# Minibinder variants against the DNA polymerase III chi subunit of Sutterella

Target, DNA polymerase III subunit chi from Sutterella (possibly a single domain of it): MTDMQKIDFHYNVPDRLRYACLVARTVYRRGLTLAVWTADERRLRELDSLLWRFDDLAFLPHVRAGSPLAGETPIRLSNRLEELEGDVLLLLDDQLPPEWQERLDRFSRIIDVVSTKPEELQASRSRFRAYKAAGVELAAYDRRS

Starting design, a helical minibinder of 77 residues: AERELRRLIEETGDGEDRELLRELFRKAHRVKKVRAKSSPALKEFLKREFFRFLEEFFRNYGLDPEVLEAFKRYMDD

Predicted complex (target, then binder):
Amino acid sequence: MTDMQKIDFHYNVPDRLRYACLVARTVYRRGLTLAVWTADERRLRELDSLLWRFDDLAFLPHVRAGSPLAGETPIRLSNRLEELEGDVLLLLDDQLPPEWQERLDRFSRIIDVVSTKPEELQASRSRFRAYKAAGVELAAYDRRS
Amino acid sequence: AERELRRLIEETGDGEDRELLRELFRKAHRVKKVRAKSSPALKEFLKREFFRFLEEFFRNYGLDPEVLEAFKRYMDD
């Protein structure tokens, strides 16, 4: 089934972290659940804080995936993909999570994000090659604005 | 508690601070509404995280701690 291995690749975003907050808001407003993965503990802490304050008129309940509250909270953050489940997975890192191929099919949608920063663009080439080598279907979305 | 908080916000003399407090009240109102529908454990979690956010917000903007306490009373009401 080709749509079980599909990744939405959002590129030219101005800021990856803020874009993650916009994705979270959209997913939450649709009544869906979001899982966010990054290996970077600093990025997790920054996203956790930013989700509370990036939009004065929004409220987006979120927890770390290891919390006993994760099952009732619509947005879950982790540096361990095995802890994550939900409707949508957001990959928010330069690297791919360990065992990513085996774990992605538990999510209905998977989003990968790269900003215009040169280091992020360069890292994205490695992810893109891995997706192609695995036979993953990619849908690319230009998010320049 | 809501009337008291609204009064303290509108009595804030600094117009910039007053606008910040109005925005914060709108967010507090939404948190309170979500908490009302939440399990007891999630209610406590959201209270702790929002109180931590409020304390940091007030510290960062140098806002009146008496207004902070009014926000906390509003959340607990």

The site on the target combines helix residues Y28, D48, S49, W52 and R53 with a loop carrying D55, D56, L57, A58, F59 and P61. It continues through strand residues H62 and V63 to loop residues L69, E72, T73 and P74. Aromatic and aliphatic side chains thus lie among charged ones, most of them acidic.

Every structure and outcome here is computed, so effects on binding are plausible predictions rather than measurements. Each step makes one or more substitutions in the incumbent, the best design so far, and is compared with it. Substitutions are always in the binder, and target residues are marked as such.

## The side chains of helices 2 and 3

Step 1 makes K27→F in helix 2, and the variant ranks lower than the starting design. A flexible, positively charged side chain gives way to a rigid, nonpolar ring. Neither design can be placed reliably on the target, so there are no contacts to explain the decline. K27 stays.

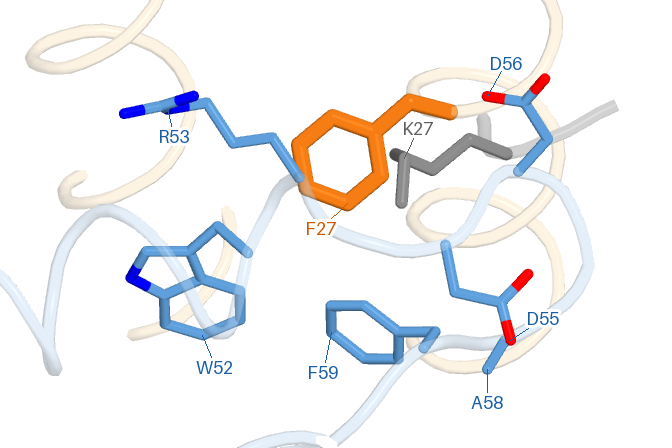
K27→F with target W52, R53, D55, D56, A58 and F59, showing the old side chain in gray, the new one in orange and target residues in blue. Dashes in these pictures mark polar contacts in a single prediction; the discussion ignores those that don't recur across predictions.

Step 2, F45→M in helix 3, leaves the ranking about level. Methionine keeps the position hydrophobic while giving up the ring. The binding geometry is uncertain both before and after, so the tie says little about what this position prefers, and the substitution is not kept.

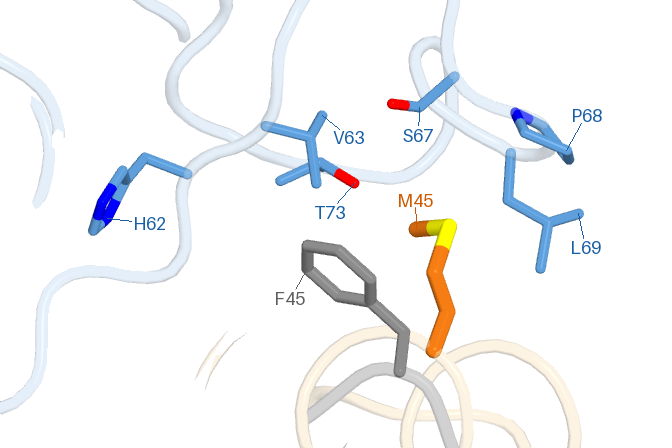
F45→M with target H62, V63, S67, P68, L69 and T73.

In step 3, K27→H underperforms the starting design in silico. Histidine is shorter than lysine and mostly uncharged at neutral pH. Again there is no dependable model of the complex, although the two replacements together suggest that lysine's reach or charge matters. The starting design remains the incumbent.

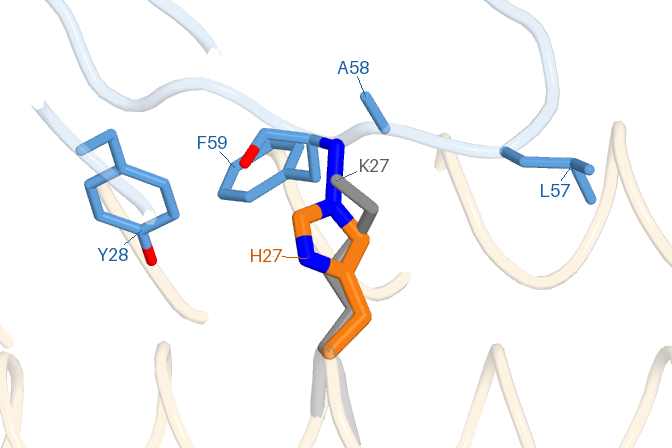
K27→H, with the old binder overlaid on the new pose, beside target Y28, L57, A58 and F59.

Step 4 introduces V34→Y in helix 2 and ranks far higher. The binder, previously without a clear placement, now adopts a defined one in which Y34 rests against target F59 and P61. Tyrosine reaches farther than valine, and its flat ring is well suited to both aromatic and proline partners, so it plausibly anchors the helix on this nonpolar patch. The variant becomes the incumbent.

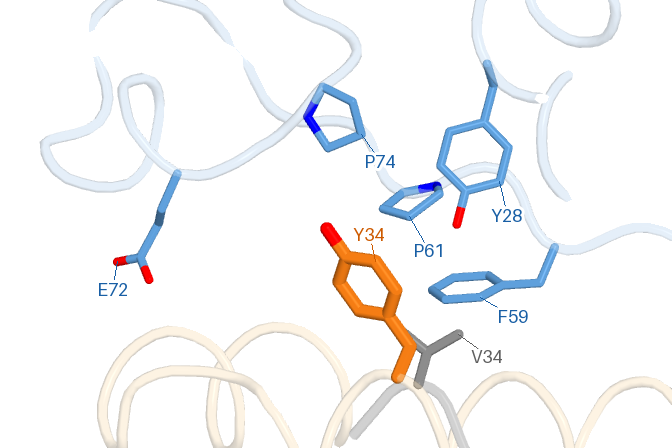
V34→Y with target Y28, F59, P61, E72 and P74.

## The edge at target R53

With N60→E in helix 3, step 5 ranks about the same as the incumbent. Binder N60 only grazes target R53, whereas E60 forms a salt bridge with it. An exposed ion pair often gains little over the interactions each charge already has with water, which may be why this one brings no advantage. N60 is retained.

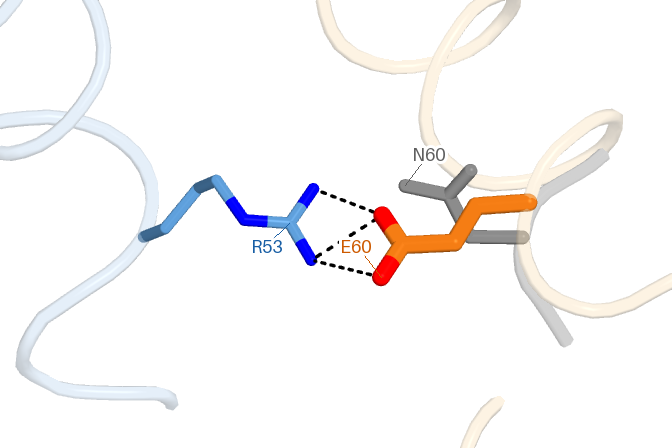
N60→E with target R53.

## Around the target loop from D55 to P61

Step 6 combines R30→A and Y34→V in helix 2 with E49→M in helix 3, and ranks far lower. In the incumbent, R30 hydrogen-bonds to the backbone of target L57, and Y34 covers target F59 and P61. Binder E49 lies against target W52, close to the like charge of target D48. The variant has no reliable placement. Loss of the tyrosine is a likely contributor given step 4, but this comparison cannot separate the three substitutions, and none is kept.

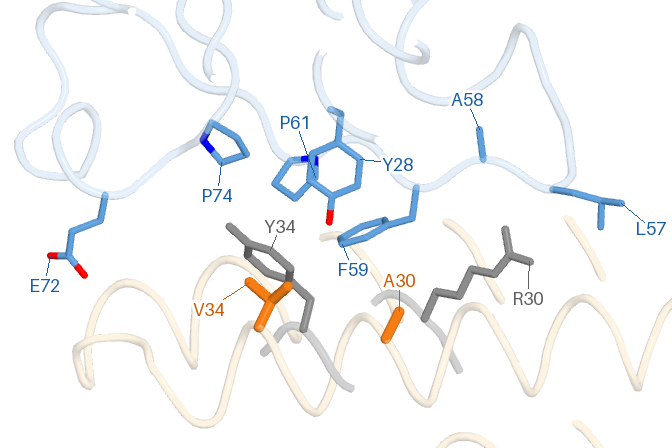
Y34→V and R30→A with target Y28, L57, A58, F59, P61, E72 and P74.

Step 7, K27→R, underperforms the incumbent in silico by a wide margin. Binder K27 donates hydrogen bonds to the backbone of target W52, D55 and A58 while lying along target D56. With arginine, the modelled complex becomes uncertain. Positive charge alone is evidently not enough: lysine's compact ammonium group probably fits among the backbone carbonyls in a way that a broad, flat guanidinium cannot. The same reading fits the earlier results for phenylalanine and histidine, and K27 stays.

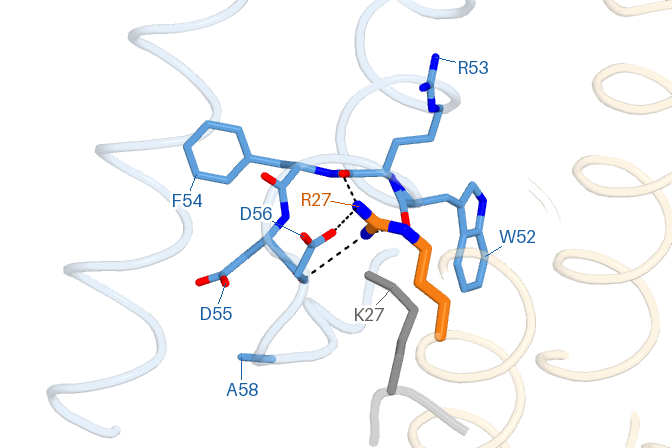
K27→R with target W52, R53, F54, D55, D56 and A58.

R30→P, in step 8, ranks far lower. It removes the side chain that hydrogen-bonds to the backbone of target L57, and the binder's position on the target is no longer well defined. Proline also lacks the amide hydrogen needed within a helix, so distortion of helix 2 between K27 and Y34 may matter more than the lost bond. The incumbent stands.

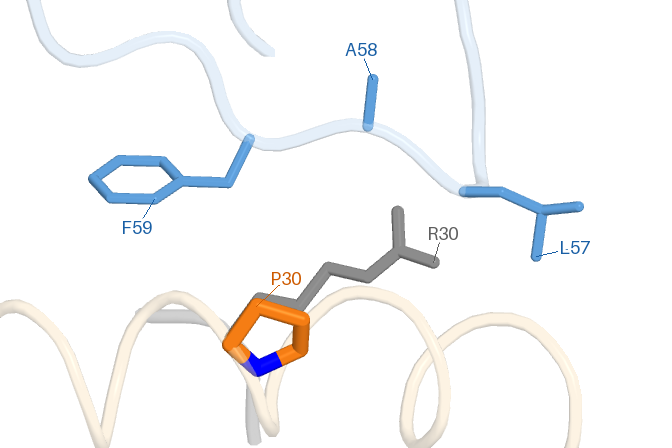
R30→P, with the variant overlaid on the earlier design's pose, beside target L57, A58 and F59.

Step 9 makes V31→F in helix 2, and the design falls far below the incumbent. Both side chains contact target F59, but the surroundings shift. Binder R26 leaves target L57 for a salt bridge with target D56, and binder K27 moves its packing from target D56 to target W52. Binder F57 meets target R53, while binder L46 loses target F59. The ring may be too bulky for a space that valine fits, displacing its neighbours in a way the new contacts do not repay. V31 is retained.

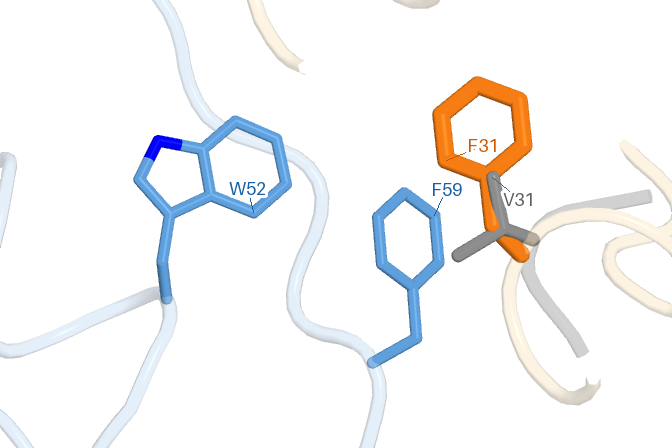
V31→F with target W52 and F59.

Step 10 brings together E23→R and R30→A in helix 2 and Y74→A in helix 4, and it outperforms the incumbent in silico. Binder E23 lies against target D56 and L57, placing one carboxylate near another. R23 keeps that packing and turns the likely repulsion into a salt bridge with target D56. A30 gives up the hydrogen bond to target L57 and only brushes target F59, while binder position 74 makes no consistent contact in either form.

The charge reversal is the most natural explanation, though it is not tested alone. The result also shows that the hydrogen bond from R30 is dispensable in this combination, which supports a backbone effect for proline in step 8. All three substitutions carry forward.

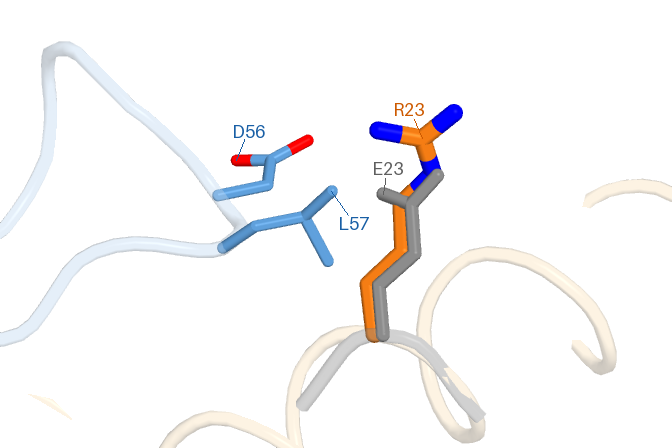
E23→R with target D56 and L57.

## Helix 3 opposite target W52 and F59

In step 11, L46→K in helix 3 ranks far lower. The leucine sits against target F59, whereas the lysine variant cannot be positioned with any certainty. Burying a charge against a nonpolar surface carries a desolvation cost, which probably accounts for the drop. L46 stays.

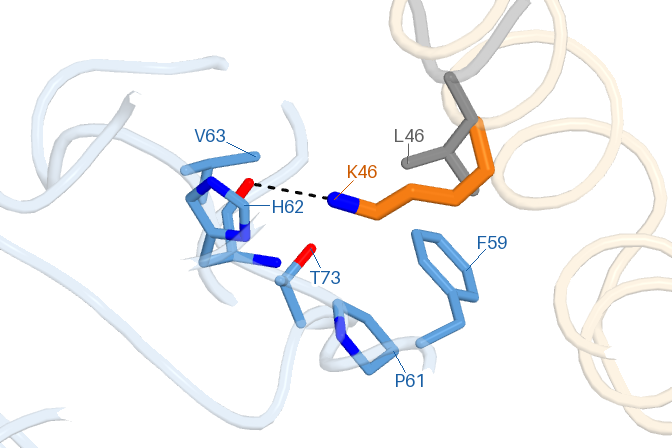
L46→K with target F59, P61, H62, V63 and T73.

Step 12 makes F53→Y, farther along helix 3, and ranks higher. Either ring lies against target W52 and R53. The added hydroxyl may suit a partly exposed position next to an arginine while preserving aromatic packing, but the contacts are unchanged and do not explain the gain. Y53 joins the incumbent.

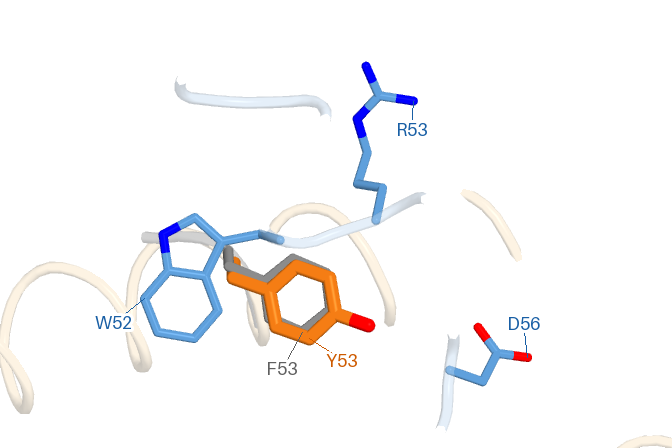
F53→Y with target W52, R53 and D56.

## The flank at target L69 and E72

Step 13 places S39→R in the loop between helices 2 and 3, and the variant strongly underperforms in silico. Serine hydrogen-bonds to target E72. Arginine merely rests against that residue, with no salt bridge despite the opposite charge. The spacing seems to suit a short hydrogen-bond donor better than a long cation, and S39 is kept.

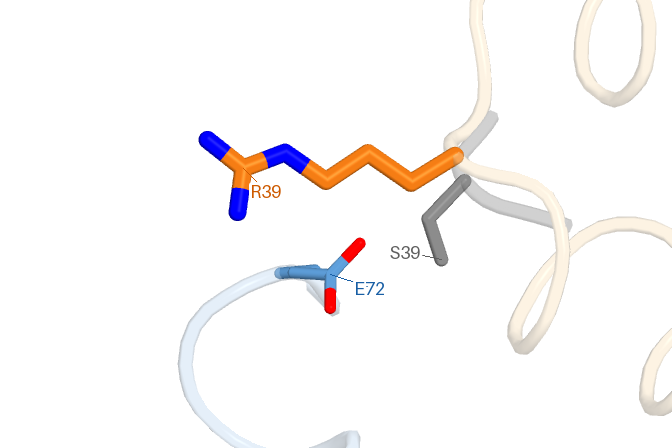
S39→R with target E72.

A41→D, near the start of helix 3, ranks lower in step 14. Both residues make only glancing contact with target L69, so the contacts offer no clear cause. A carboxylate may be unwelcome near that leucine and the acidic target E72. The incumbent keeps A41.

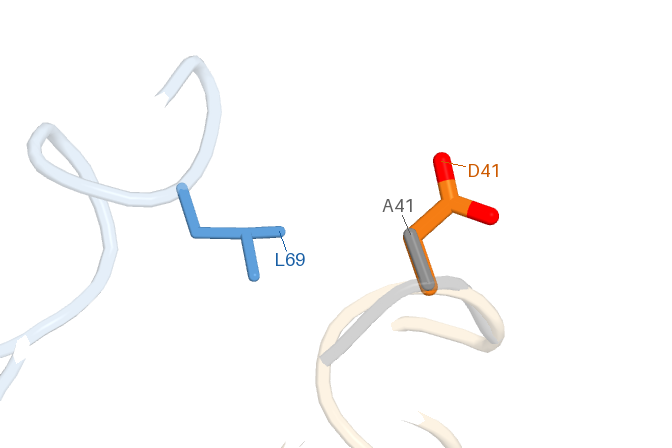
A41→D with target L69.

## Across the aromatic face of the target

Step 15 combines R23→Q, Y34→V and E49→Q, and ranks far lower. Q23 loses the salt bridge and the packing against target L57, keeping only a marginal contact with target D56. V34 still reaches target P61 but not target F59. Q49 stays against target W52, adds a hydrogen bond to it and removes the like charge near target D48.

Contacts shift along helix 3 as well. Binder F45 and L46 gain target W52, and L46 also gains target P61. Meanwhile binder F50 and Y53 lose target W52, and binder L42 loses target L69. The interface appears to rearrange, and no single substitution can be assigned the loss. None carries forward.

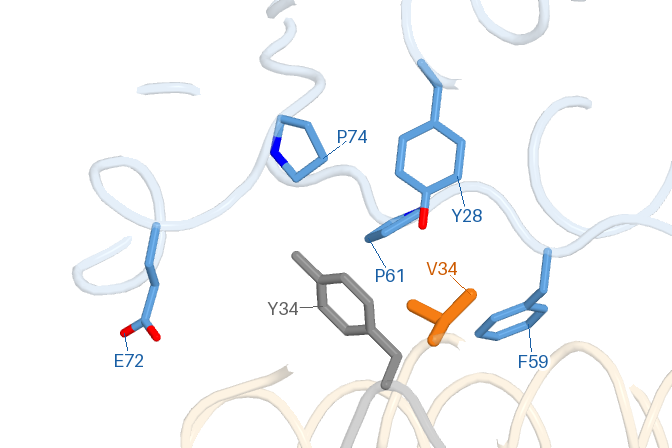
Y34→V, one of the combined substitutions, with target Y28, F59, P61, E72 and P74.

Step 16 makes Y34→V alone, which ranks lower than the incumbent. Valine here touches target F59 and P61, as tyrosine does, but presumably covers less of them. Elsewhere, binder K27 gains packing against target W52, and binder R23 loses target L57. The decline is milder than in step 15, implying that one or both glutamines add to the loss there. It is also smaller than the gain in step 4, perhaps because the substitutions adopted since then help hold the binder in place. Y34 stays.

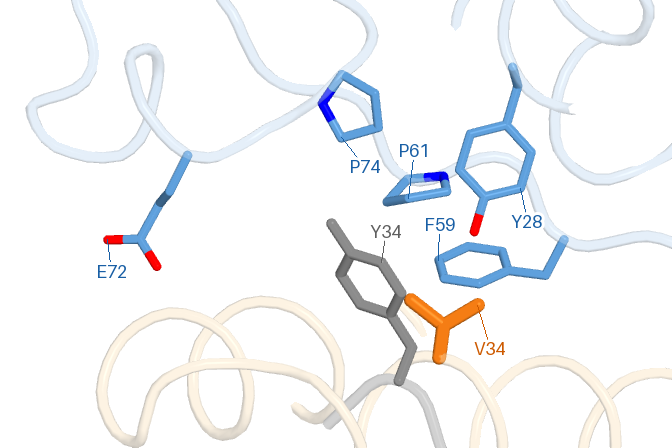
Y34→V alone with target Y28, F59, P61, E72 and P74.

In step 17, F50→E in helix 3 falls far short of the incumbent in silico. Both side chains contact target W52, so the partner is the same and only the chemistry differs. A carboxylate is probably a poor replacement for a phenyl ring against tryptophan, since it offers less nonpolar surface and is costly to remove from water. F50 is retained.

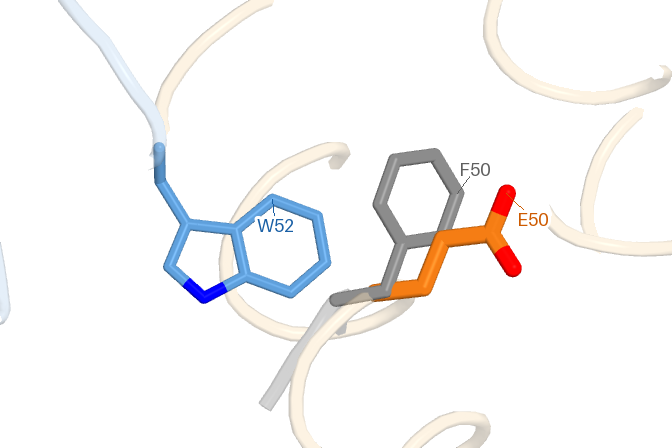
F50→E with target W52.

## The whole interface

The best design overall is the incumbent from step 12. It differs from the start by E23→R, R30→A, V34→Y, F53→Y and Y74→A, ranks far higher, and has a confidently predicted interface.

Its sequence: AERELRRLIEETGDGEDRELLRRLFRKAHAVKKYRAKSSPALKEFLKREFFRYLEEFFRNYGLDPEVLEAFKRAMDD

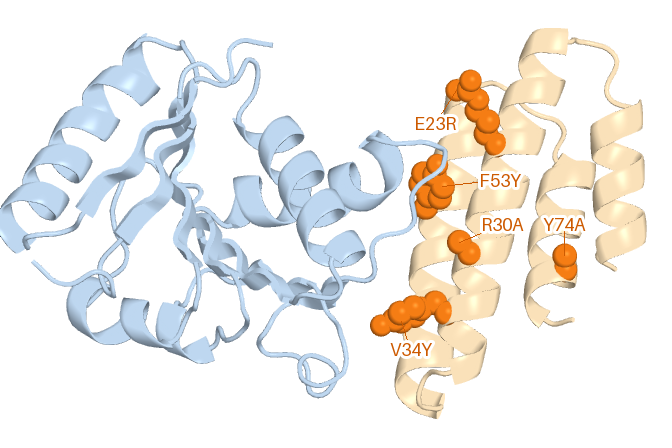
The whole final complex, with the target in pale blue, the binder in pale orange and the side chains that differ from the start as orange spheres.

The predictions favor a binder that covers target W52, F59 and P61 with nonpolar side chains of matched size. On helix 2, that means tyrosine at position 34 against target F59 and P61, and a compact valine at 31 against target W52 and F59. On helix 3, it means leucine at 46 against target F59, phenylalanine at 50 against target W52, and tyrosine at 53 against target W52 and R53. Binder L42 and F45 extend this surface toward target L69 and V63, though their preferences are not established.

Among the polar contacts, the predictions most clearly favor lysine at 27, bonded to the backbone of target W52, D55 and A58. They also favor serine over arginine at 39, beside target E72. Arginine at 23 complements target D56, with the caveat that its support comes only from combined substitutions. Alanine is tolerated at 30 and 74 in that setting, a salt bridge from position 60 brings no evident gain, and the best residue at 49 is unresolved.

For predicted binding, the changes to avoid are replacing K27, even with arginine, shrinking Y34 to valine, adding a bulky side chain at 31 or 39, and putting proline at 30 within helix 2. The predictions likewise disfavor aspartate at 41 and charged side chains at 46 or 50, where the binder meets the target's aromatic rings.